Interviewer: This site on TagF, a type VI secretion system-associated protein, mixes hydrophobic side chains with acidic ones and polar loops. How does a nanobody cover the greasy parts while satisfying the polar groups?

The target sequence: MNAELQTGLYGKLPAYGDFIFRNLNTSFITPWDEWLQHFISGSQEQMGDDWLDIYLTSPIWRFVLSPGVIDNNMWAGLMMPSVDRVGRYFPISIVKPVNSSITPVKFMLDHAHWFDAIETHCLSALDGSIDADILIAEVNNLELPVSENYQPTFNLGEMGPMLFGLNSTEDQMNVALPYILNAALTSSLSSFSLWQTSGSQLISPMLFTCQGLPPISGIASMLDGQWQQRDWKIPYNIQQGNL

The starting nanobody, numbered sequentially along its chain: QVQLQESGGGLVQAGGSLRLSCAASERTVNPYLVGWFRQGPGKEREFAAAIIRLSDRTYYADSVKGRFTISRDNDKNTVYLQMNSLKPDDTAVYYCAATVYLGGLKISSPSSYSYWGQGTQVTVSS

Co-folded model of the target and the binder:
């Protein structure tokens, strides 16, 4: 019935001697692998002798990719540091295509439990408790009830004044906020991605957004947290005591 | 499935030294991060030291820097904690901990470690 929207995986796992993939076609794998190759080779070039230590402690990144980043689907998933059986380093990614009518910002907001679950299963594959076929079966067995409070119109992505209807006397601003953000991101960035981590040795918990996939010139900051040196903008700092 | 076994604990006088060892009990599991945590009487478990297998980068809590040295052997099966200049405040159960993969891990956080040993008692008398 919904086999077309299965969760897949791509990358390296320690139990396997080469790249592995499940449930993904070349239309996803080719651009994703190209970006990941720059993730690895670009960070190695920029960090030199420090790269391995930084990579091995680097974050698990959760993401949503709006339609147009890879293909016409929205994509959601995570990536984490990995290695194959012969010691070659490359991330493992767990990714799911989501119907393009689903709002990327709302999906990320609503489904922390789904991201938690796929992370847990992926770590079990990394520690050798389960193989790739069990991993993919477990993640495809997860519930993911999606719902939308609004549906897109042909005006999504247009510049100019926008309005968002409310349908009750209750405070509905929180219902509209993910859609307000999504419309703003679509109009300013066209195709965008949102990225989130609970942190690592070098990187505090955070999220960021960018056009398309993270830019090659700034990608190493996703490992070492040197954001400003690589032209990432920090429009707000956390105010002590208010979080 | 994976079991970590600590050894080398015991009673020692202040100023003395001990060397703790941590080994996996059987398997070819090859942890990327091995750490030592300790829990003193009436205290919470706290980080002491850690080593990353592939880079040999080491990390220490401020309370033990300069006195403790973490290392591993050439076979990479055993991690050691050399404890010098021991103080009565170092009295604790010392736990070895490990994880086989690094992703989103914080070196000094117990939640970053997947496997734990049973602990070995270190007692430093004045």
């Amino acid at each position: 019935m919904n086999a077309e929207l299965q969760t897949g995986l791509y990358g390296k796992l320690p139990a396997y001697g080469d790249f592995i993939f499940r449930n993904l076609n070349t239309s996803f794998i080719t651009p994703w692998d190209e970006w990941l190759q720059h993730f690895i080779s670009g960070s190695q070039e920029q960090m030199g002798d420090d790269w391995l230590d930084i990579y091995l402690t680097s974050p698990i990144w959760r993401f949503v990719l709006s339609p147009g980043v890879i293909d016409n689907n929205m994509w959601a998933g995570l990536m984490m540091p990995s290695v194959d059986r012969v010691g070659r380093y490359f991330p493992i990614s767990i990714v799911k295509p989501v119907n393009s009518s689903i709002t990327p910002v709302k999906f990320m907001l609503d489904h922390a439990h789904w991201f938690d679950a796929i992370e847990t299963h992926c770590l079990s594959a990394l520690d050798g408790s389960i193989d790739a076929d069990i991993l993919i079966a477990e993640v495809n067995n997860l519930e993911l009830p999606v719902s939308e409070n609004y549906q897109p119109t042909f005006n999504l992505g247009e510049m100019g004044p926008m309005l968002f209807g409310l349908n009750s006397t209750e405070d509905q601003m929180n219902v509209a906020l993910p859609y307000i953000l999504n419309a703003a991101l679509t109009s300013s960035l066209s195709s965008f991605s949102l990225w989130q981590t609970s942190g690592s040795q070098l990187i505090s918990p955070m999220l960021f957004t960018c056009q398309g996939l993270p830019p090659i010139s700034g990608i190493a900051s996703m490992l070492d947290g040197q954001w400003q040196q690589r032209d990432w903008k920090i429009p707000y700092n956390i105010q002590q005591g208010n979080l | 499935q994976v079991q970590l076994q600590e050894s080398g604990g015991g009673l020692v006088q202040a100023g003395g030294s001990l060397r703790l060892s941590c080994a996996a009990s059987e398997r070819t599991v090859n942890p990327y991060l091995v750490g030592w945590f300790r829990q003193g009487p009436g205290k919470e478990r706290e980080f002491a030291a850690a080593i990353i297998r592939l880079s040999d980068r080491t990390y220490y809590a401020d309370s033990v820097k300069g006195r403790f040295t973490i290392s591993r052997d050439n076979d990479k099966n055993t991690v050691y904690l050399q404890m010098n200049s021991l103080k009565p405040d170092d009295t604790a159960v010392y736990y070895c901990a490990a994880t086989v993969y690094l992703g989103g891990l914080k070196i000094s956080s117990p939640s970053s470690y997947s496997y734990w040993g049973q602990g070995t008692q270190v007692t430093v008398s004045s």

Designer: Initially, CDR2 meets the target's Asp53 and Leu56, while CDR3 touches its Asp127 and forms backbone hydrogen bonds with its Ser58 and Gln201. All structures and binding outcomes here are computed rather than measured.

Interviewer: Take a nanobody variant with aspartate in place of Tyr59, lysine in place of Tyr101, phenylalanine in place of Leu102 and glutamine in place of Leu105.

Designer: The predicted effect is strongly negative. Previously, residues 101, 102 and 105 met the target's Asp127, Leu56 and Gln201, respectively. The variant has no reliable pose, and no single mutation can be blamed.

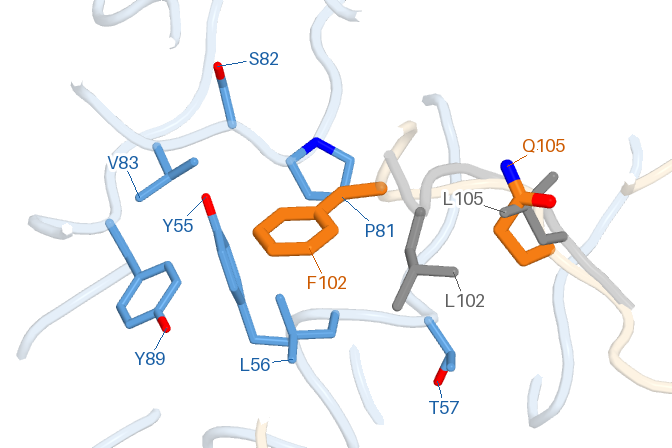
Phenylalanine at 102 and glutamine at 105 are overlaid on the parent pose near the target's Leu56 and Thr57, with old side chains gray, new ones orange and target residues blue. These views use one predicted model apiece and draw its polar contacts as dashes; the text follows the consensus of the predictions, so the two can differ.

Interviewer: What about isoleucine in place of Tyr32, in CDR1?

Designer: That is expected to be a stronger binder, and becomes the parent sequence. Tyrosine lay against the target's Val83, whereas isoleucine has no persistent contact. However, the nanobody's Tyr101 gains packing with the target's Met80 and Pro81, plus a hydrogen bond to the Pro81 backbone. Removing the ring may let CDR3 settle differently.

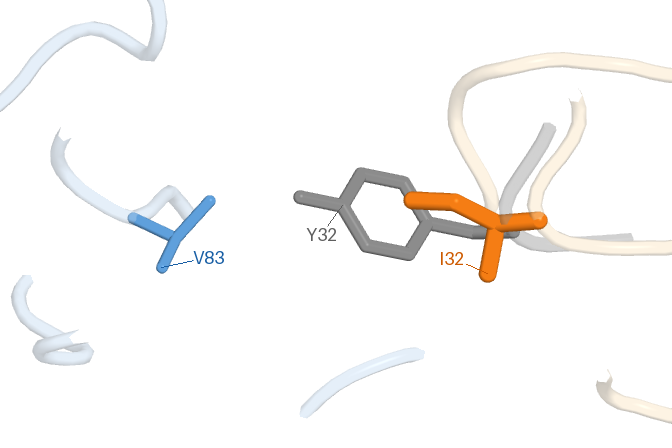
Isoleucine in place of Tyr32 is shown with the target's Val83.

Interviewer: And arginine in place of Ser55, aspartate in place of Gly104, proline in place of Leu105 and phenylalanine in place of Tyr115?

Designer: The calculation heavily disfavors them, finding no convincing pose. Proline lacks an amide hydrogen and could disturb backbone pairing with the target's Gln201, but the mutations at 55 and 104 also alter hydrogen-bonding residues.

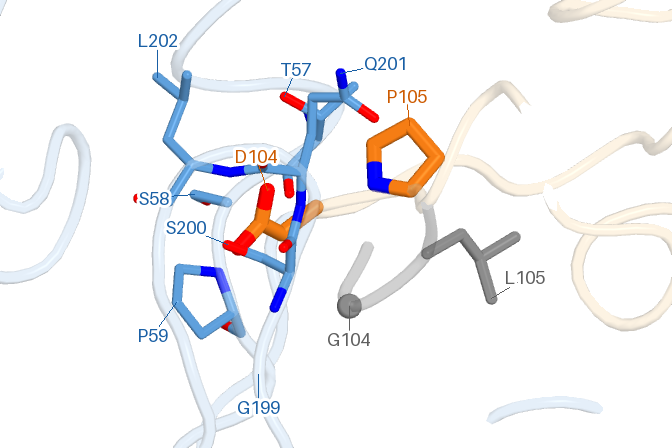
Aspartate at 104 and proline at 105 are overlaid on the parent pose beside the target's Ser58 and Gln201.

Interviewer: How does threonine in place of Val100 fare?

Designer: It is predicted to bind much more weakly. These similarly shaped CDR3 side chains both rest against the target's Asp127, so the contacts do not explain the loss.

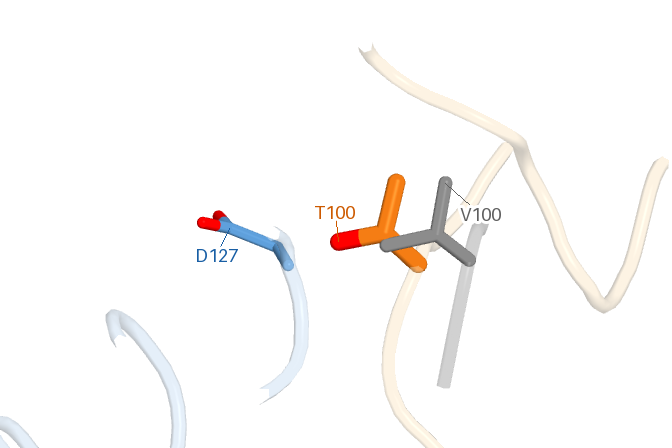
Threonine in place of Val100 appears with the target's Asp127.

Interviewer: What happens with tyrosine in place of Ser55?

Designer: The modelled interface deteriorates sharply. Serine hydrogen-bonds to the target's Asp53, while the tyrosine variant finds no dependable pose. This CDR2 position probably needs a small side chain to bring a hydroxyl to the carboxylate.

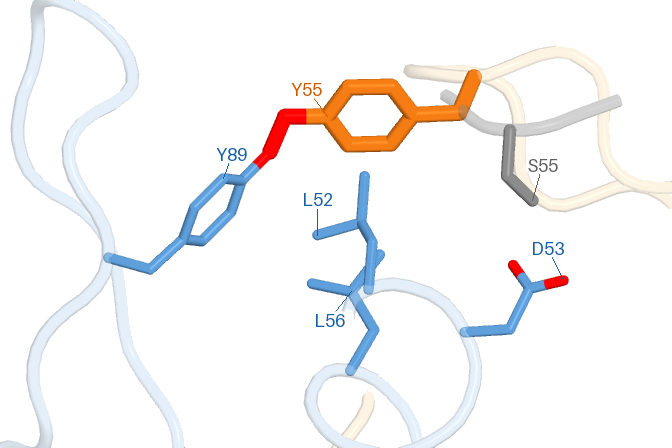
Tyrosine in place of Ser55 is drawn near the target's Leu52 and Asp53.

Interviewer: And serine in place of Tyr101?

Designer: Expect a far weaker binder. Tyrosine covered the target's Met80, Pro81, Leu123 and Leu126 and bonded to the Pro81 backbone. Serine only grazes that region, and a backbone bond from the nanobody's Gly103 to the target's Leu56 disappears. Serine seems too small and polar for this hydrophobic surface.

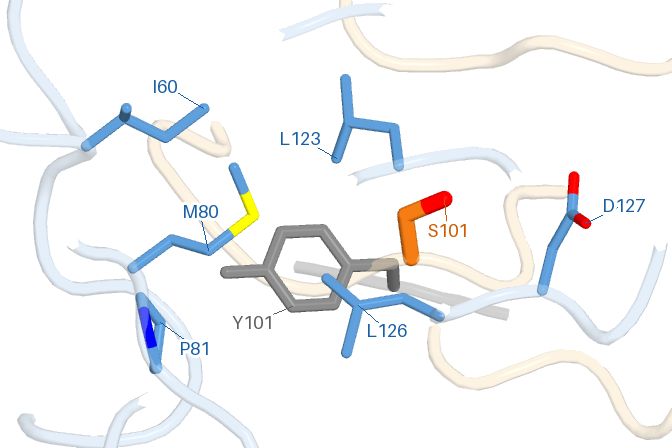
Serine in place of Tyr101 is shown with the target's Met80, Pro81, Leu123 and Leu126.

Interviewer: Consider serine in place of Arg57 with alanine in place of Leu102.

Designer: The calculation favors this pair, and both are carried forward. Arginine's salt bridges to the target's Asp50 and Asp53 give way to a serine hydrogen bond with Asp53. Alanine only brushes the target's Leu56 and Thr57, where leucine packed. Exposed salt bridges may be worth little after desolvation, though neither mutation is isolated.

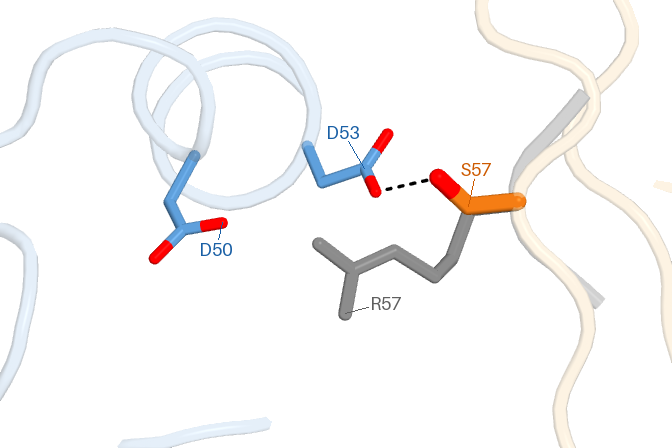
Serine in place of Arg57 appears beside the target's Asp50 and Asp53.

Interviewer: What of isoleucine in place of Leu54, threonine in place of Val100, leucine in place of Tyr101 and glycine in place of Ser108?

Designer: The modelled interface improves, and all four enter the parent sequence. Residue 54 shifts from the target's Leu56 to its Leu52. Leu101 gives up tyrosine's hydrogen bond but packs against the target's Leu56, Pro81, Ser82 and Val83, a largely nonpolar patch suited to it. The nanobody's Lys106 gains a bond to the target's Ser198 backbone, while residues 100 and 108 make only glancing contact. Threonine was disfavored alone, so its effect either depends on context or is outweighed.

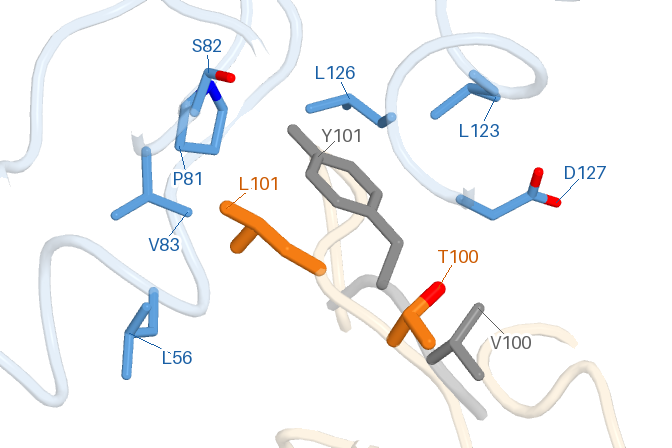
Leucine at 101 and threonine at 100 are shown with the target's Leu56, Pro81, Val83 and Asp127.

Interviewer: Now aspartate in place of Ser55, proline in place of Leu101, lysine in place of Gly103 and asparagine in place of Lys106?

Designer: Predicted binding is far weaker, with no credible pose. Aspartate would face the like charge of the target's Asp53, and proline could distort CDR3, but the causes cannot be separated.

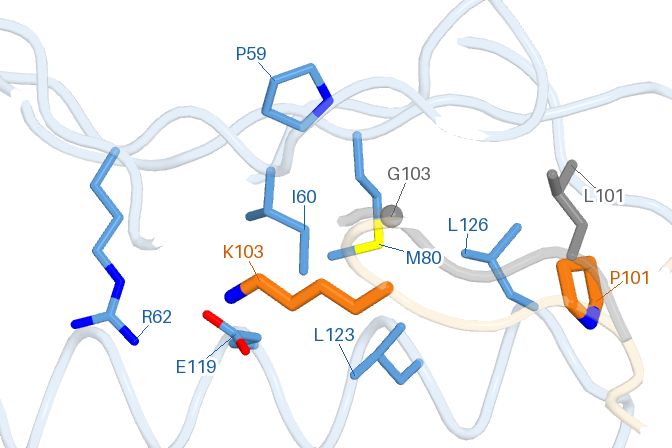
Proline at 101 and lysine at 103 are overlaid on the parent pose near the target's Ile60, Met80 and Leu123.

Interviewer: How about methionine in place of Leu101?

Designer: The predicted effect is neutral, so leucine stays. Methionine keeps leucine's partners and also reaches the target's Tyr89 and Leu126. Its flexibility may offset the extra contact.

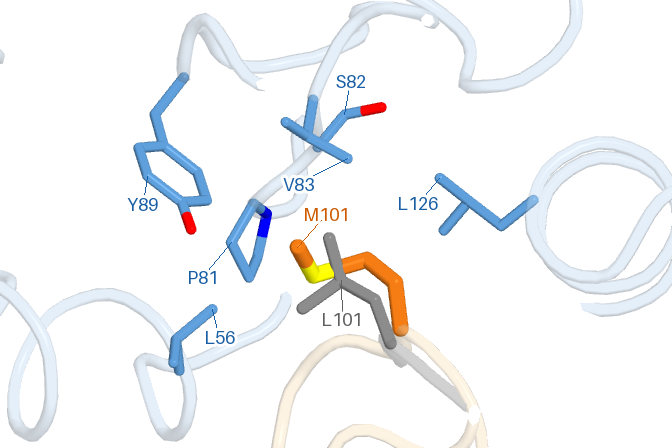
Methionine in place of Leu101 is drawn with the target's Leu56, Val83, Tyr89 and Leu126.

Interviewer: Suppose we have leucine in place of Tyr59, arginine in place of Leu101, asparagine in place of Gly103 and valine in place of Ile107.

Designer: That is expected to be a much weaker binder, and its pose is unresolved. Arginine would bring charge to the hydrophobic patch, and asparagine adds bulk where glycine skims the target's Pro59 and Ile60. Either might contribute.

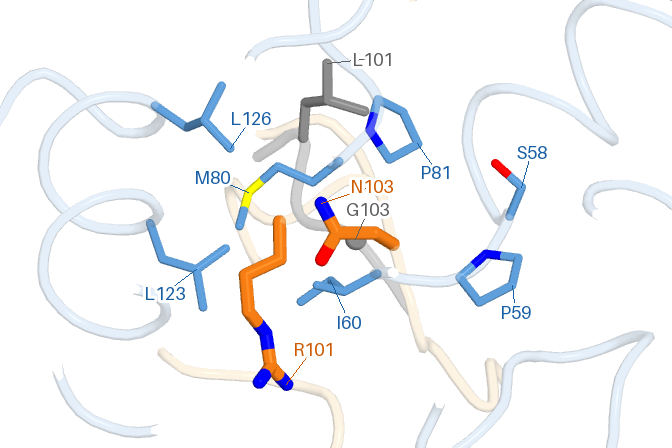
Arginine at 101 and asparagine at 103 appear with the target's Pro59, Ile60 and Met80.

Interviewer: And isoleucine in place of Ser55 with phenylalanine in place of Leu101?

Designer: The predicted effect is markedly negative. Phenylalanine keeps leucine's contacts and adds the target's Tyr55 and Tyr89. Isoleucine, however, cannot hydrogen-bond to the target's Asp53, and the nanobody's Ile52 and Ile54 lose their packing. Disruption of CDR2 is plausible, though the ring may share responsibility.

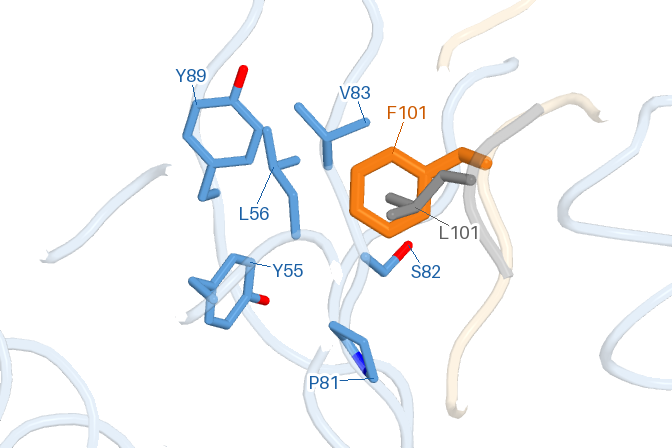
Phenylalanine in place of Leu101 is shown with the target's Tyr55, Leu56, Val83 and Tyr89.

Interviewer: What does threonine in place of Tyr115 do?

Designer: Predicted binding is essentially unchanged, and tyrosine is retained. It only brushed the target's Asp127, and threonine makes no lasting contact, so this CDR3 position seems peripheral.

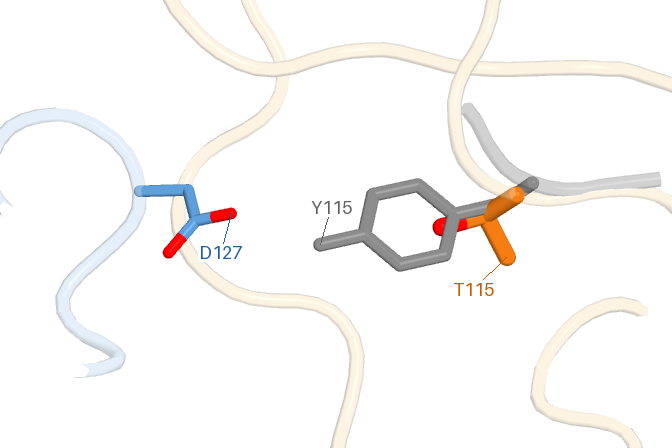
Threonine in place of Tyr115 appears with the target's Asp127.

Interviewer: Take methionine in place of Ile32, asparagine in place of Ile54, tryptophan in place of Ala102 and serine in place of Ile107.

Designer: The modelled interface deteriorates greatly. The pose shifts, with tryptophan occupying the target's Leu56, Pro81 and Val83 patch, apparently displacing the nanobody's Leu101. Methionine gains contact, but the polar residues at 54 and 107 surrender packing, and the nanobody's Ser57 loses its bond to the target's Asp53. The new contacts seem a poor trade.

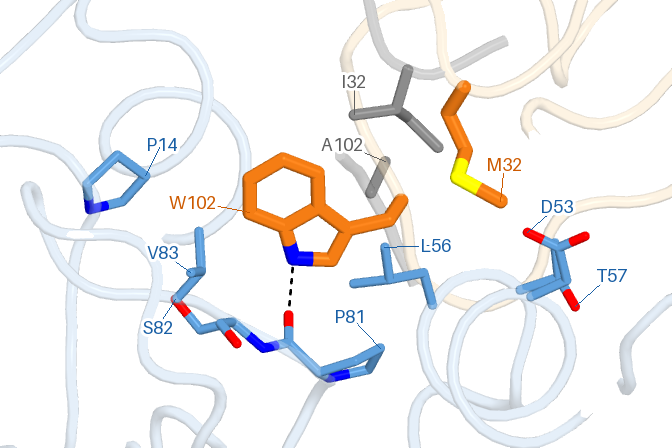
Tryptophan at 102 and methionine at 32 are drawn with the target's Asp53, Leu56, Pro81 and Val83.

Interviewer: What about proline in place of Ile32 and tyrosine in place of Leu105?

Designer: The pair is strongly disfavored by the calculation, with no trustworthy pose. Leucine lay against the target's Thr57 while its backbone paired with the target's Gln201. A ring might not fit there, or proline might reshape CDR1.

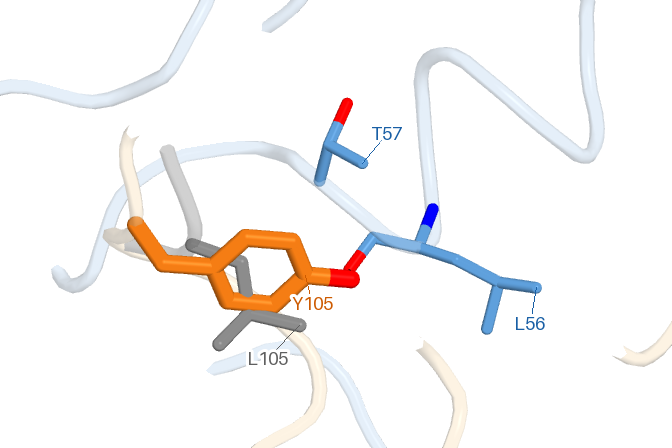
Tyrosine in place of Leu105 is shown near the target's Leu56 and Thr57.

Interviewer: And glutamate in place of Ser55 with arginine in place of Leu105?

Designer: This variant is predicted to bind far more weakly, and no clear pose emerges. Glutamate could repel the target's Asp53, while arginine puts charge where leucine packed against the target's Thr57.

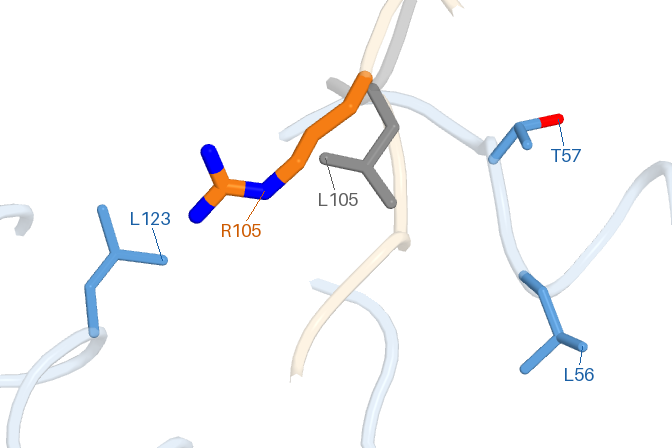
Arginine in place of Leu105 is overlaid on the parent pose by the target's Leu56, Thr57 and Leu123.

Interviewer: How about leucine in place of Ile54, arginine in place of Ser57, serine in place of Tyr59 and isoleucine in place of Leu101?

Designer: The predicted effect is strongly negative. Yet arginine restores salt bridges to the target's Asp50 and Asp53, Leu54 adds contact with its Leu56, and Ile101 keeps the same partners. Residue 59 loses only a faint contact, so the contacts offer no clear explanation.

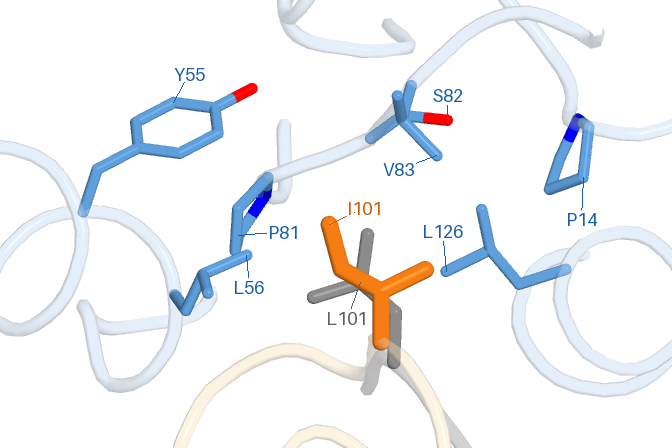
Isoleucine in place of Leu101 appears with the target's Leu56, Pro81, Ser82 and Val83.

Interviewer: Which design comes out best?

Designer: The parent sequence carrying Ile32, Ile54, Ser57, Thr100, Leu101, Ala102 and Gly108. It is expected to be a far stronger binder than the starting nanobody, with a confidently modelled interface.

Its sequence: QVQLQESGGGLVQAGGSLRLSCAASERTVNPILVGWFRQGPGKEREFAAAIIRISDSTYYADSVKGRFTISRDNDKNTVYLQMNSLKPDDTAVYYCAATTLAGGLKIGSPSSYSYWGQGTQVTVSS

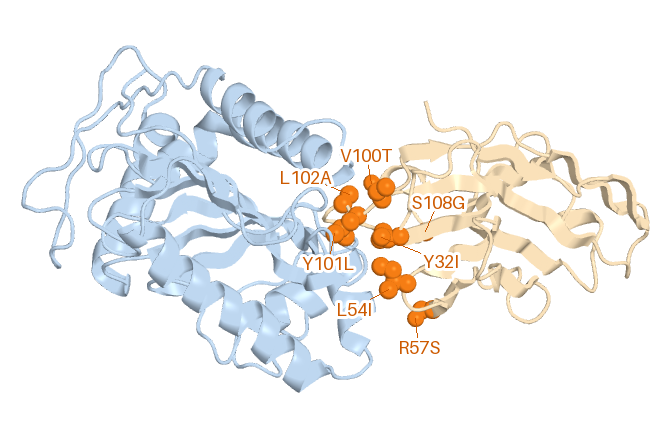
The final complex shows the target in pale blue, the nanobody in pale orange and side chains differing from the start as orange spheres.

Interviewer: So what does this target want from a binder?

Designer: The predictions favor small hydroxyl side chains at nanobody positions 55 and 57, bonding to the target's Asp53, with isoleucine at 54 against its Leu52. Position 101 suits leucine or methionine, covering the target's Leu56, Pro81 and Val83, and isoleucine is preferred to tyrosine at 32. The nanobody's Gly104, Leu105, Lys106 and Ile107 supply hydrogen bonds to the target's Ser58, Ser198 and Gln201, with Leu105 and Ile107 also packing against its Thr57.

The predictions argue against bulk at 55 and a small polar residue at 101. Acids at 55, replacements for Gly103 or Leu105, and tryptophan at 102 also look risky, though they appear only alongside other mutations. Extra contacts or salt bridges alone do not ensure tighter predicted binding.